Designing a nanobody against a GntR-family transcriptional regulator

The target is a GntR-family transcriptional regulator from Lactobacillaceae, possibly just one domain of it. Its site spans two helical stretches and neighboring loops, where hydrophobic side chains lie among charged ones.

Target sequence: MTEAKYKKIEAILKQRIIDQTYPLNSLLPKEIELAAEFNTSRPTINHAIHNLVQQGFLEQCKRLGTIVKRNKITQEFTHVIQSYNQEMDDKD

Starting nanobody, numbered sequentially along the chain: QVQLQESGGGLVQAGGSLRLSCTASGRDSNFGNMGWFRQAPGKEREFVATVNRLVGFPDYADSVKGRFTISRDNAKNTVYLQMNSLKPEDTAVYYCAARRPYSAGRRDYFDYWGQGTQVTVSS

Co-folded model of the target and the binder:
Amino acid sequence: MTEAKYKKIEAILKQRIIDQTYPLNSLLPKEIELAAEFNTSRPTINHAIHNLVQQGFLEQCKRLGTIVKRNKITQEFTHVIQSYNQEMDDKD
Amino acid sequence: QVQLQESGGGLVQAGGSLRLSCTASGRDSNFGNMGWFRQAPGKEREFVATVNRLVGFPDYADSVKGRFTISRDNAKNTVYLQMNSLKPEDTAVYYCAARRPYSAGRRDYFDYWGQGTQVTVSS
């Protein structure tokens, strides 16, 4: 089953919010920078960001950009099992 | 440190094929985008192809679309450039490039570069 490009990006951005790669109250990179990072178009990035705004993780502010508003781990007592990320990949 | 090692260059006749490989090694070699640029004598370095390691999205220069295919093997930290239907105009030094995840900047910015591998296409 082929997953739409924006869904792959949405999942990665959400994981970065949850693992605090993008800390609470911080600004995400601009959409054009994210498009460059993921090798995709700005509309695809915008779609992923819009979905995360609708889920309450992000807020778009005209003057400031896109801000992290919620970390799912801090709001939830149900464990989010997204990290089979290796603990050994944490850097020294 | 990060090291990028290219291989697979050589001499080939027009219409032929070559496959380039680039393997990343060293600490923090978990890249976002990896790809290929090329530089012919007397010309500026130009973009050829990239692929994002995480999502697998490829991008190609118009001059190589349909002839070149970029692919990845994340387990080996390697990207490949399959070059088919080669033309004398493809003659150049091909450079592997890699971009860290979360790297800010323009689409054409890459953090690390290999030393290059020569591809020569004779007529």

The site includes the target's helical Lys5, Lys8, Ile9, Ile12, Arg16, Glu33, Ala36, Glu37 and Phe38, and loop residues Thr21 and Asn39. All structures and outcomes here come from computation, not experiment. Each candidate is made from, and compared with, the best design so far, called the incumbent.

The first candidate puts tryptophan in place of Phe57 in CDR2, and predicted affinity increases. Both rings lie against the target's Lys5, Lys8, Ile9 and Thr40, and the backbone hydrogen bond to its Asn39 persists. The larger indole also reaches the target's Phe38, which plausibly outweighs two hydrogen bonds lost elsewhere. Packing on the target's Asn39 passes to binder Asp59. Trp57 is carried forward.

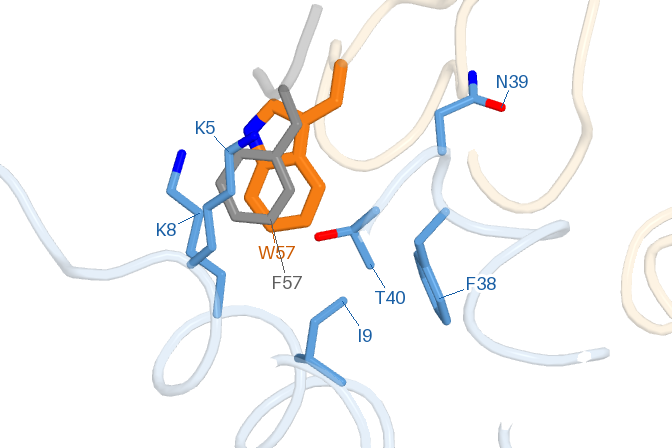
Tryptophan (orange) in place of Phe57 (gray), with the target's Lys5, Lys8, Ile9, Phe38, Asn39 and Thr40 in blue. Here and below, any dashes link polar atoms that lie close in one sampled model; only those that persist from model to model count as bonds in the text.

With glutamate in place of Phe31 in CDR1, predicted affinity increases. Neither side chain has a steady contact with the target, so local contacts do not explain the gain, although binder Ala104 now rests against the target's Glu33. This candidate becomes the incumbent.

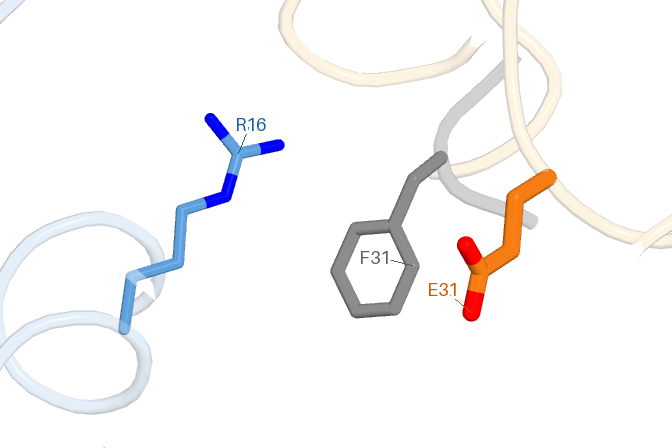
Glutamate in place of Phe31, shown with the target's Arg16.

Phenylalanine in place of Leu54 in CDR2 decreases predicted affinity sharply. The leucine packs against the target's Ile12, whereas the ring only grazes Ile12 and Arg16. A rigid aromatic group seems to fit this spot poorly. Leu54 stays.

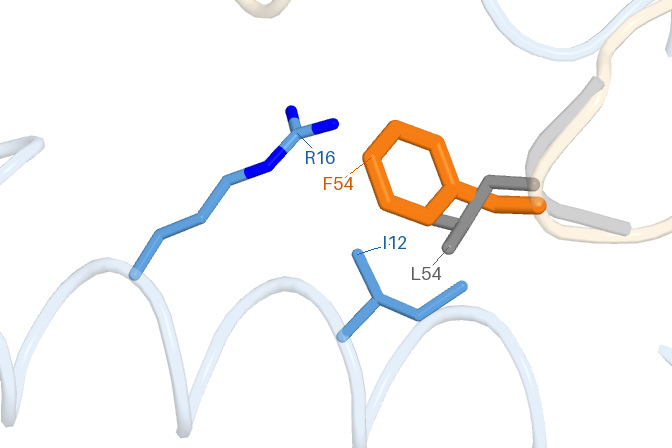
Phenylalanine in place of Leu54, beside the target's Ile12 and Arg16.

The next candidate combines lysine in place of Asn52, phenylalanine in place of Leu54 and lysine in place of Arg107. Predicted affinity decreases greatly, and no reliable binding pose emerges. In the incumbent, Asn52 of CDR2 hydrogen-bonds to the backbone of the target's Glu37 and packs against its Phe38. Losing that may matter, but Phe54 is already costly alone.

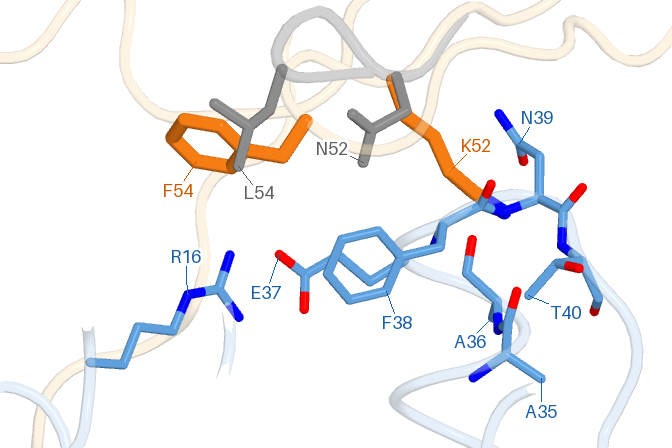
Lysine in place of Asn52 and phenylalanine in place of Leu54, overlaid on the incumbent's pose near the target's Arg16, Glu37 and Phe38.

When serine goes in place of Leu54, predicted affinity decreases. Serine appears too short to reach the target's Ile12 and makes no lasting contact. Binder Ala104 also leaves the target's Glu33.

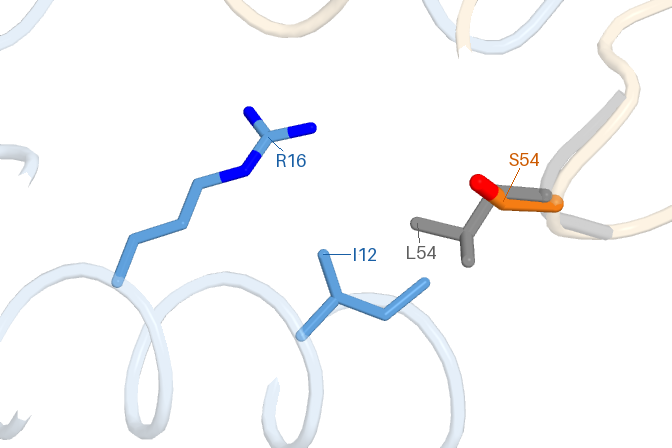
Serine in place of Leu54, with the target's Ile12 and Arg16.

Tyrosine in place of Thr50, glutamine in place of Pro58 and valine in place of Gly105 bring a large decrease in predicted affinity. The candidate cannot be placed with confidence. The original residues only brush the target, Thr50 and Pro58 at its Asn39 and Gly105 at its Glu33 and Ala36. Added bulk may crowd these edges, but no one mutation can be blamed.

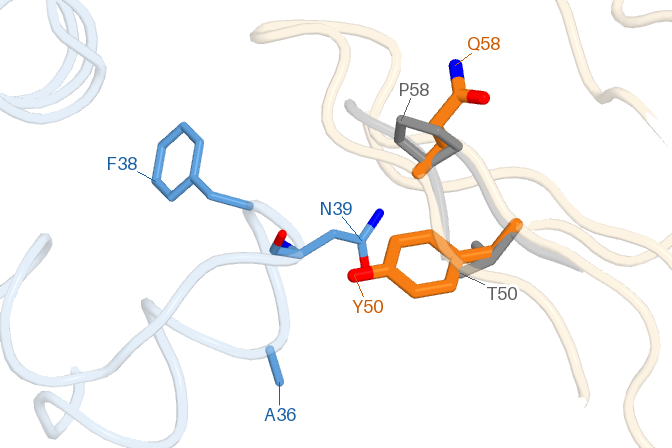
Tyrosine in place of Thr50 and glutamine in place of Pro58, overlaid on the incumbent's pose by the target's Ala36, Phe38 and Asn39.

With methionine in place of Leu54, arginine in place of Gly105 and valine in place of Arg107, predicted affinity decreases. Methionine preserves the packing on the target's Ile12. The two CDR3 positions lose their light contacts around the target's Ala36, and binder Ala104 comes off the target's Glu33. The cost may therefore lie in CDR3, though the mutations are not separated.

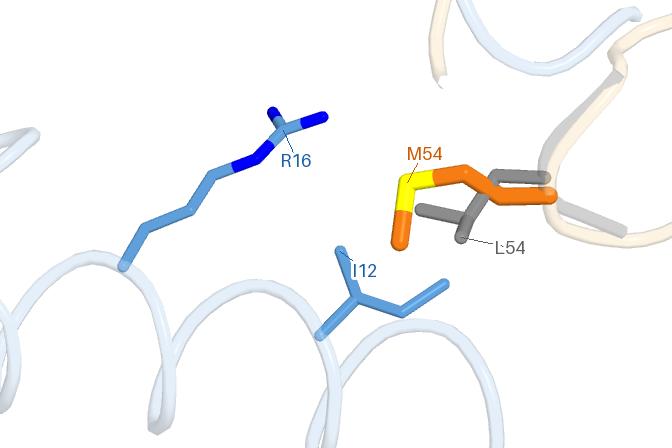
Methionine in place of Leu54, next to the target's Ile12 and Arg16.

Another candidate has arginine in place of both Asn52 and Trp57, and valine in place of Ala104. Predicted affinity decreases steeply, with no dependable pose. All three replaced residues are in contact with the target in the incumbent. Arg57 would also bring positive charge toward the target's Lys5 and Lys8, one of several possible causes.

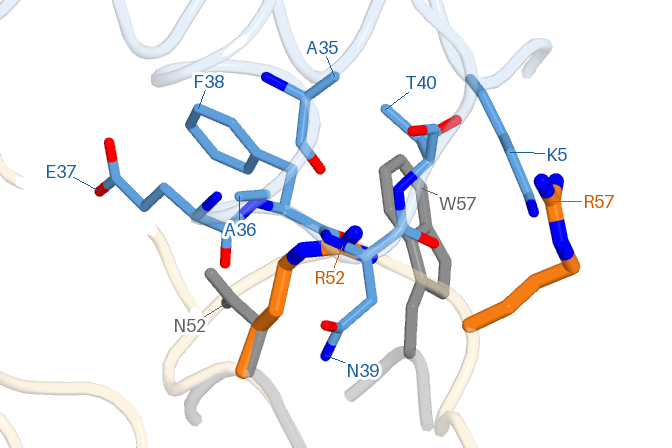
Arginines in place of Trp57 and Asn52, overlaid on the incumbent's pose near the target's Lys5, Glu37, Phe38 and Asn39.

Isoleucine in place of Val55 in CDR2 decreases predicted affinity. Either residue packs against the target's Phe38, but with isoleucine, binder Asn52 no longer does. The extra carbon may disturb a snug arrangement around that ring. Val55 remains.

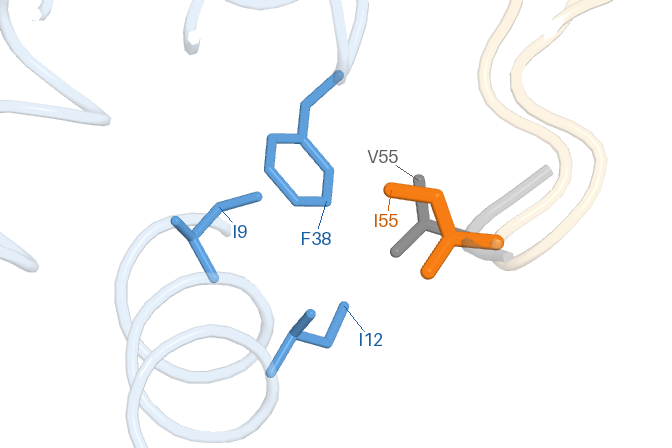
Isoleucine in place of Val55, with the target's Ile9, Ile12 and Phe38.

For lysine in place of Asn33, leucine in place of Asn52 and methionine in place of Val55, predicted affinity decreases. Both asparagines had hydrogen-bonded to the backbone of the target's Glu37. Now Lys33 bonds to the target's Ala36 backbone and Asn39, Leu52 lies against its Phe38 and Asn39, and Met55 moves to its Ile12, which binder Leu54 leaves. Binder Thr50 and Tyr102 gain hydrogen bonds, yet the rearrangement apparently fails to repay the losses.

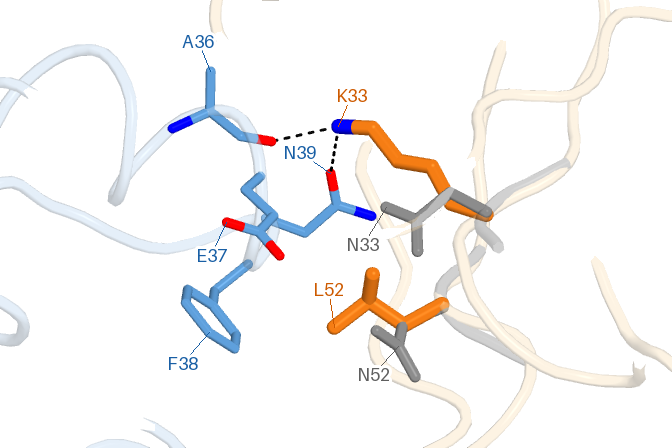
Leucine in place of Asn52 and lysine in place of Asn33, with the incumbent overlaid on the new pose at the target's Ala36, Glu37, Phe38 and Asn39.

Leucine in place of Asn52, on its own, decreases predicted affinity greatly and leaves no credible pose. Leucine is close to asparagine in size, but its side chain cannot hydrogen-bond to the backbone of the target's Glu37. That suggests the amide itself matters.

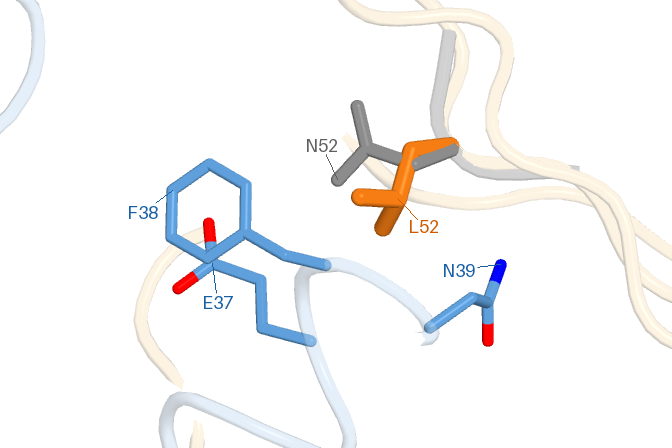
Leucine in place of Asn52, overlaid on the incumbent's pose beside the target's Glu37, Phe38 and Asn39.

Leucine in place of both Thr50 and Val51, with isoleucine in place of Arg107, decreases predicted affinity by a wide margin. Leu50 now packs against the target's Asn39 and Ile107 against its Ala36, while Leu51 stays marginal and binder Asp59 loses its contact with the target's Asn39. Hydrophobic groups may suit this partly polar edge poorly, but the contacts do not account for so large a drop.

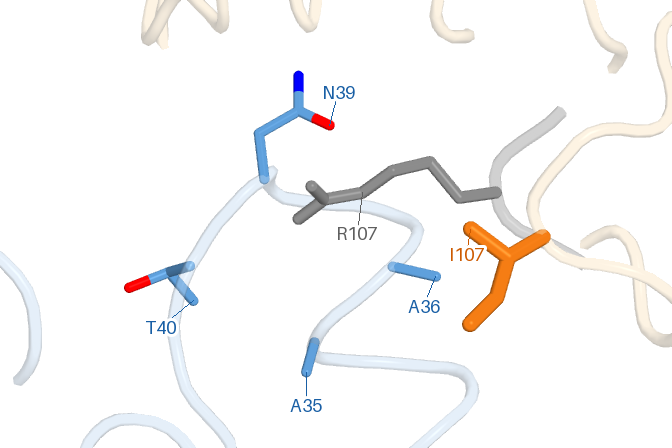
Isoleucine in place of Arg107, with the target's Ala35, Ala36, Asn39 and Thr40.

With threonine in place of both Pro58 and Gly105, and serine in place of Arg106, predicted affinity increases. The threonines keep their predecessors' faint contacts, Ser106 just reaches the target's Ala36, and binder Trp57 loses touch with the target's Thr40. These small shifts offer no clear explanation, though loop conformation could contribute. All three mutations enter the incumbent.

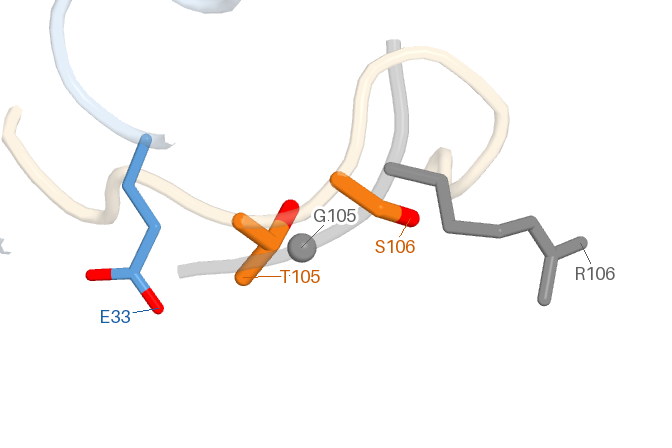
Threonine in place of Gly105 and serine in place of Arg106, with the target's Glu33.

Leucine in place of both Glu31 and Arg53, together with glutamate in place of Leu54, increases predicted affinity. Binder positions 31 and 53 have no steady target contact before or after. Glu54 retains the packing against the target's Ile12 and adds a salt bridge to its Arg16, despite lying near the like charge of its Glu37. The bridge is a plausible source of the gain, though it is not tested alone. All three are kept.

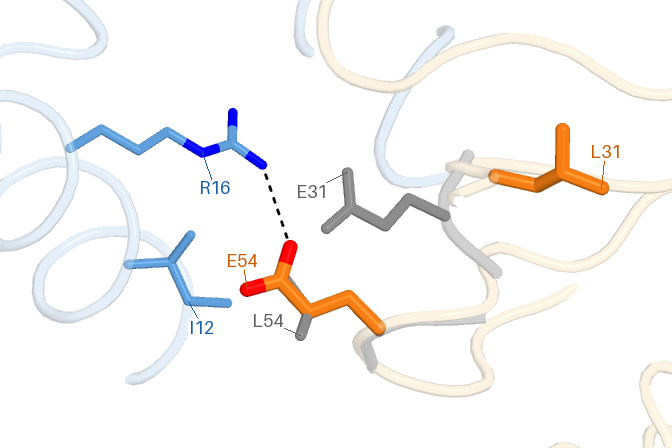
Glutamate in place of Leu54 and leucine in place of Glu31, with the target's Ile12 and Arg16.

A candidate with leucine in place of Glu54, phenylalanine in place of Trp57 and serine in place of Ala104 shows a large decrease in predicted affinity. Leu54 still meets the target's Ile12, but the salt bridge is gone. Phe57 covers much the same surface as tryptophan. Ala104, which by now packs against the target's Ala36 and Glu37, gives way to a serine that only skims its Glu33. Any of the three may contribute.

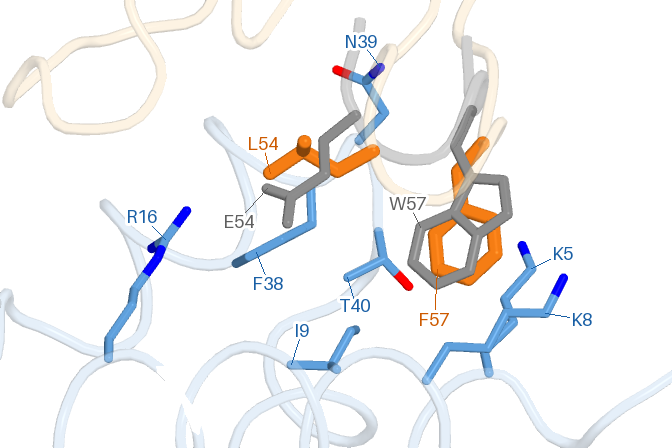
Phenylalanine in place of Trp57 and leucine in place of Glu54, with the target's Lys5, Lys8, Ile9, Arg16 and Phe38.

Valine in place of Asn52 decreases predicted affinity substantially. It packs against the target's Phe38 and Asn39 but cannot make the hydrogen bond to its Glu37 backbone, and binder Ala104 slips off the target's Ala36. As with leucine, packing seems a poor substitute for that bond.

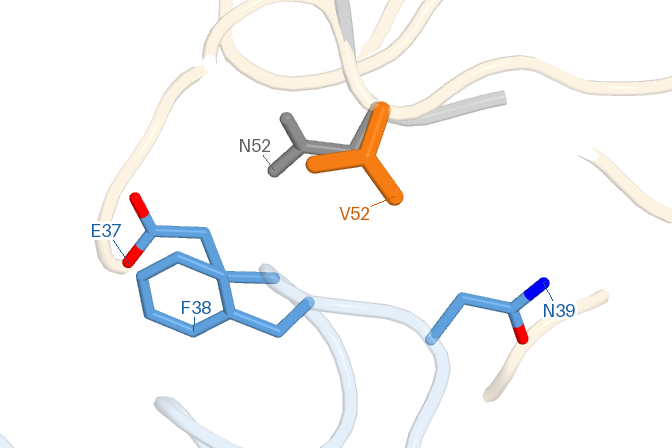
Valine in place of Asn52, beside the target's Glu37, Phe38 and Asn39.

With glycine in place of Arg99 in CDR3, predicted affinity decreases sharply. The arginine only grazes the target's Ala36 and Glu37, yet without it binder Ala104 loses both of those contacts and binder Val55 leaves the target's Lys8. Binder Tyr109 moves onto the target's Ala36 instead. Arg99 may support the loop's shape or complement the acidic surface nearby.

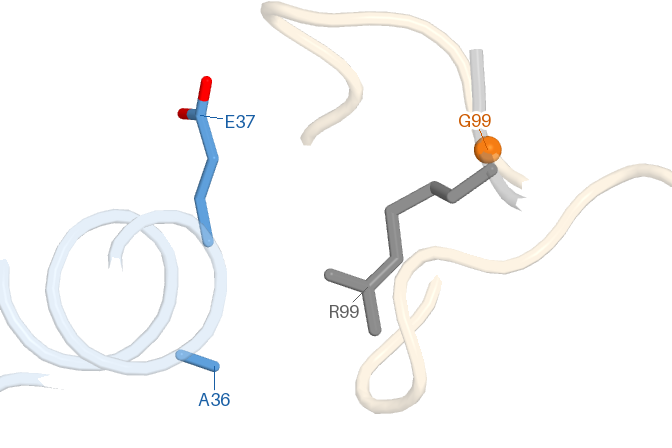
Glycine in place of Arg99, with the target's Ala36 and Glu37.

Asparagine in place of Asp59 in CDR2 decreases predicted affinity. Both pack against the target's Asn39, and binder Trp57 and Arg99 even gain contacts. The contacts leave this result unexplained; the main chemical difference is the missing negative charge.

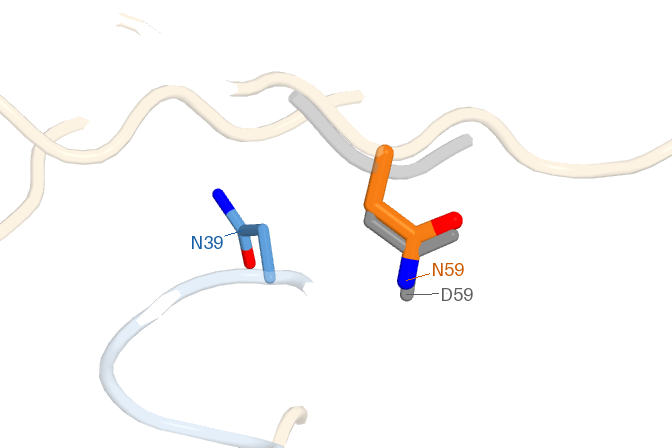
Asparagine in place of Asp59, next to the target's Asn39.

For glutamate in place of Arg107 in CDR3, predicted affinity decreases greatly. The light contact with the target's Ala36 disappears, as does the packing of binder Ala104 on the target's Ala36 and Glu37. Reversing the charge may push the loop away from this acidic helix. Arg107 stays.

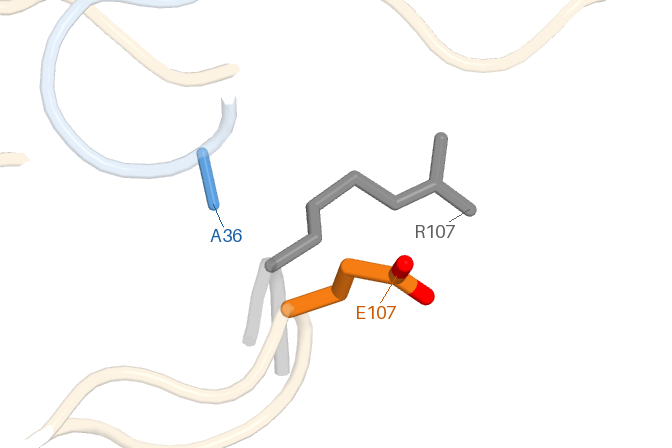
Glutamate in place of Arg107, with the target's Ala36.

The best design overall carries Leu31, Leu53, Glu54, Trp57, Thr58, Thr105 and Ser106. Its predicted affinity is far above that of the starting nanobody, and its interface is modelled with confidence.

Final sequence: QVQLQESGGGLVQAGGSLRLSCTASGRDSNLGNMGWFRQAPGKEREFVATVNLEVGWTDYADSVKGRFTISRDNAKNTVYLQMNSLKPEDTAVYYCAARRPYSATSRDYFDYWGQGTQVTVSS

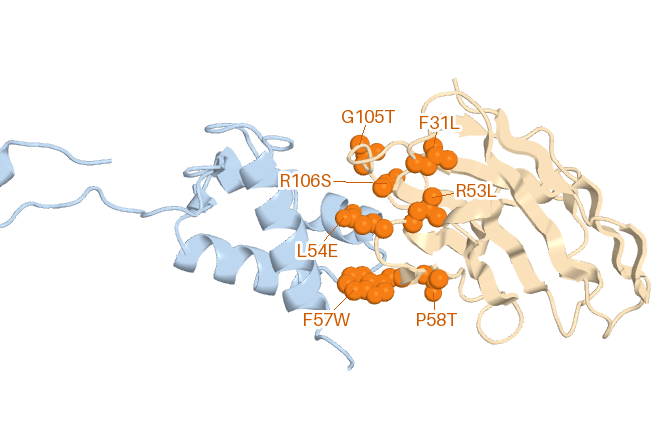
The final complex, with the target in pale blue, the binder in pale orange and the side chains that differ from the start as orange spheres.

The predictions favor an interface led by CDR2. Binder position 57 does best with a large aromatic, tryptophan, against the target's Lys5, Lys8, Ile9 and Phe38, with a compact valine nearby at 55. Position 52 calls for asparagine, which joins binder Asn33 in hydrogen-bonding to the backbone of the target's Glu37. Position 54 suits a flexible side chain long enough to reach the target's Ile12, with glutamate also pairing with its Arg16. Aspartate is preferred to asparagine at 59, beside the target's Asn39. In CDR3, Tyr102 rests on the target's Arg16 and Thr21, and the small Ala104 on its Ala36 and Glu37, apparently helped by binder Arg99 and Arg107.

The predictions argue against hydrophobic replacements for binder Asn52, phenylalanine or serine at 54, extra bulk at 55, glycine at 99 and glutamate at 107. Larger residues at 50 and basic ones at 52 also fare badly, though only in combinations.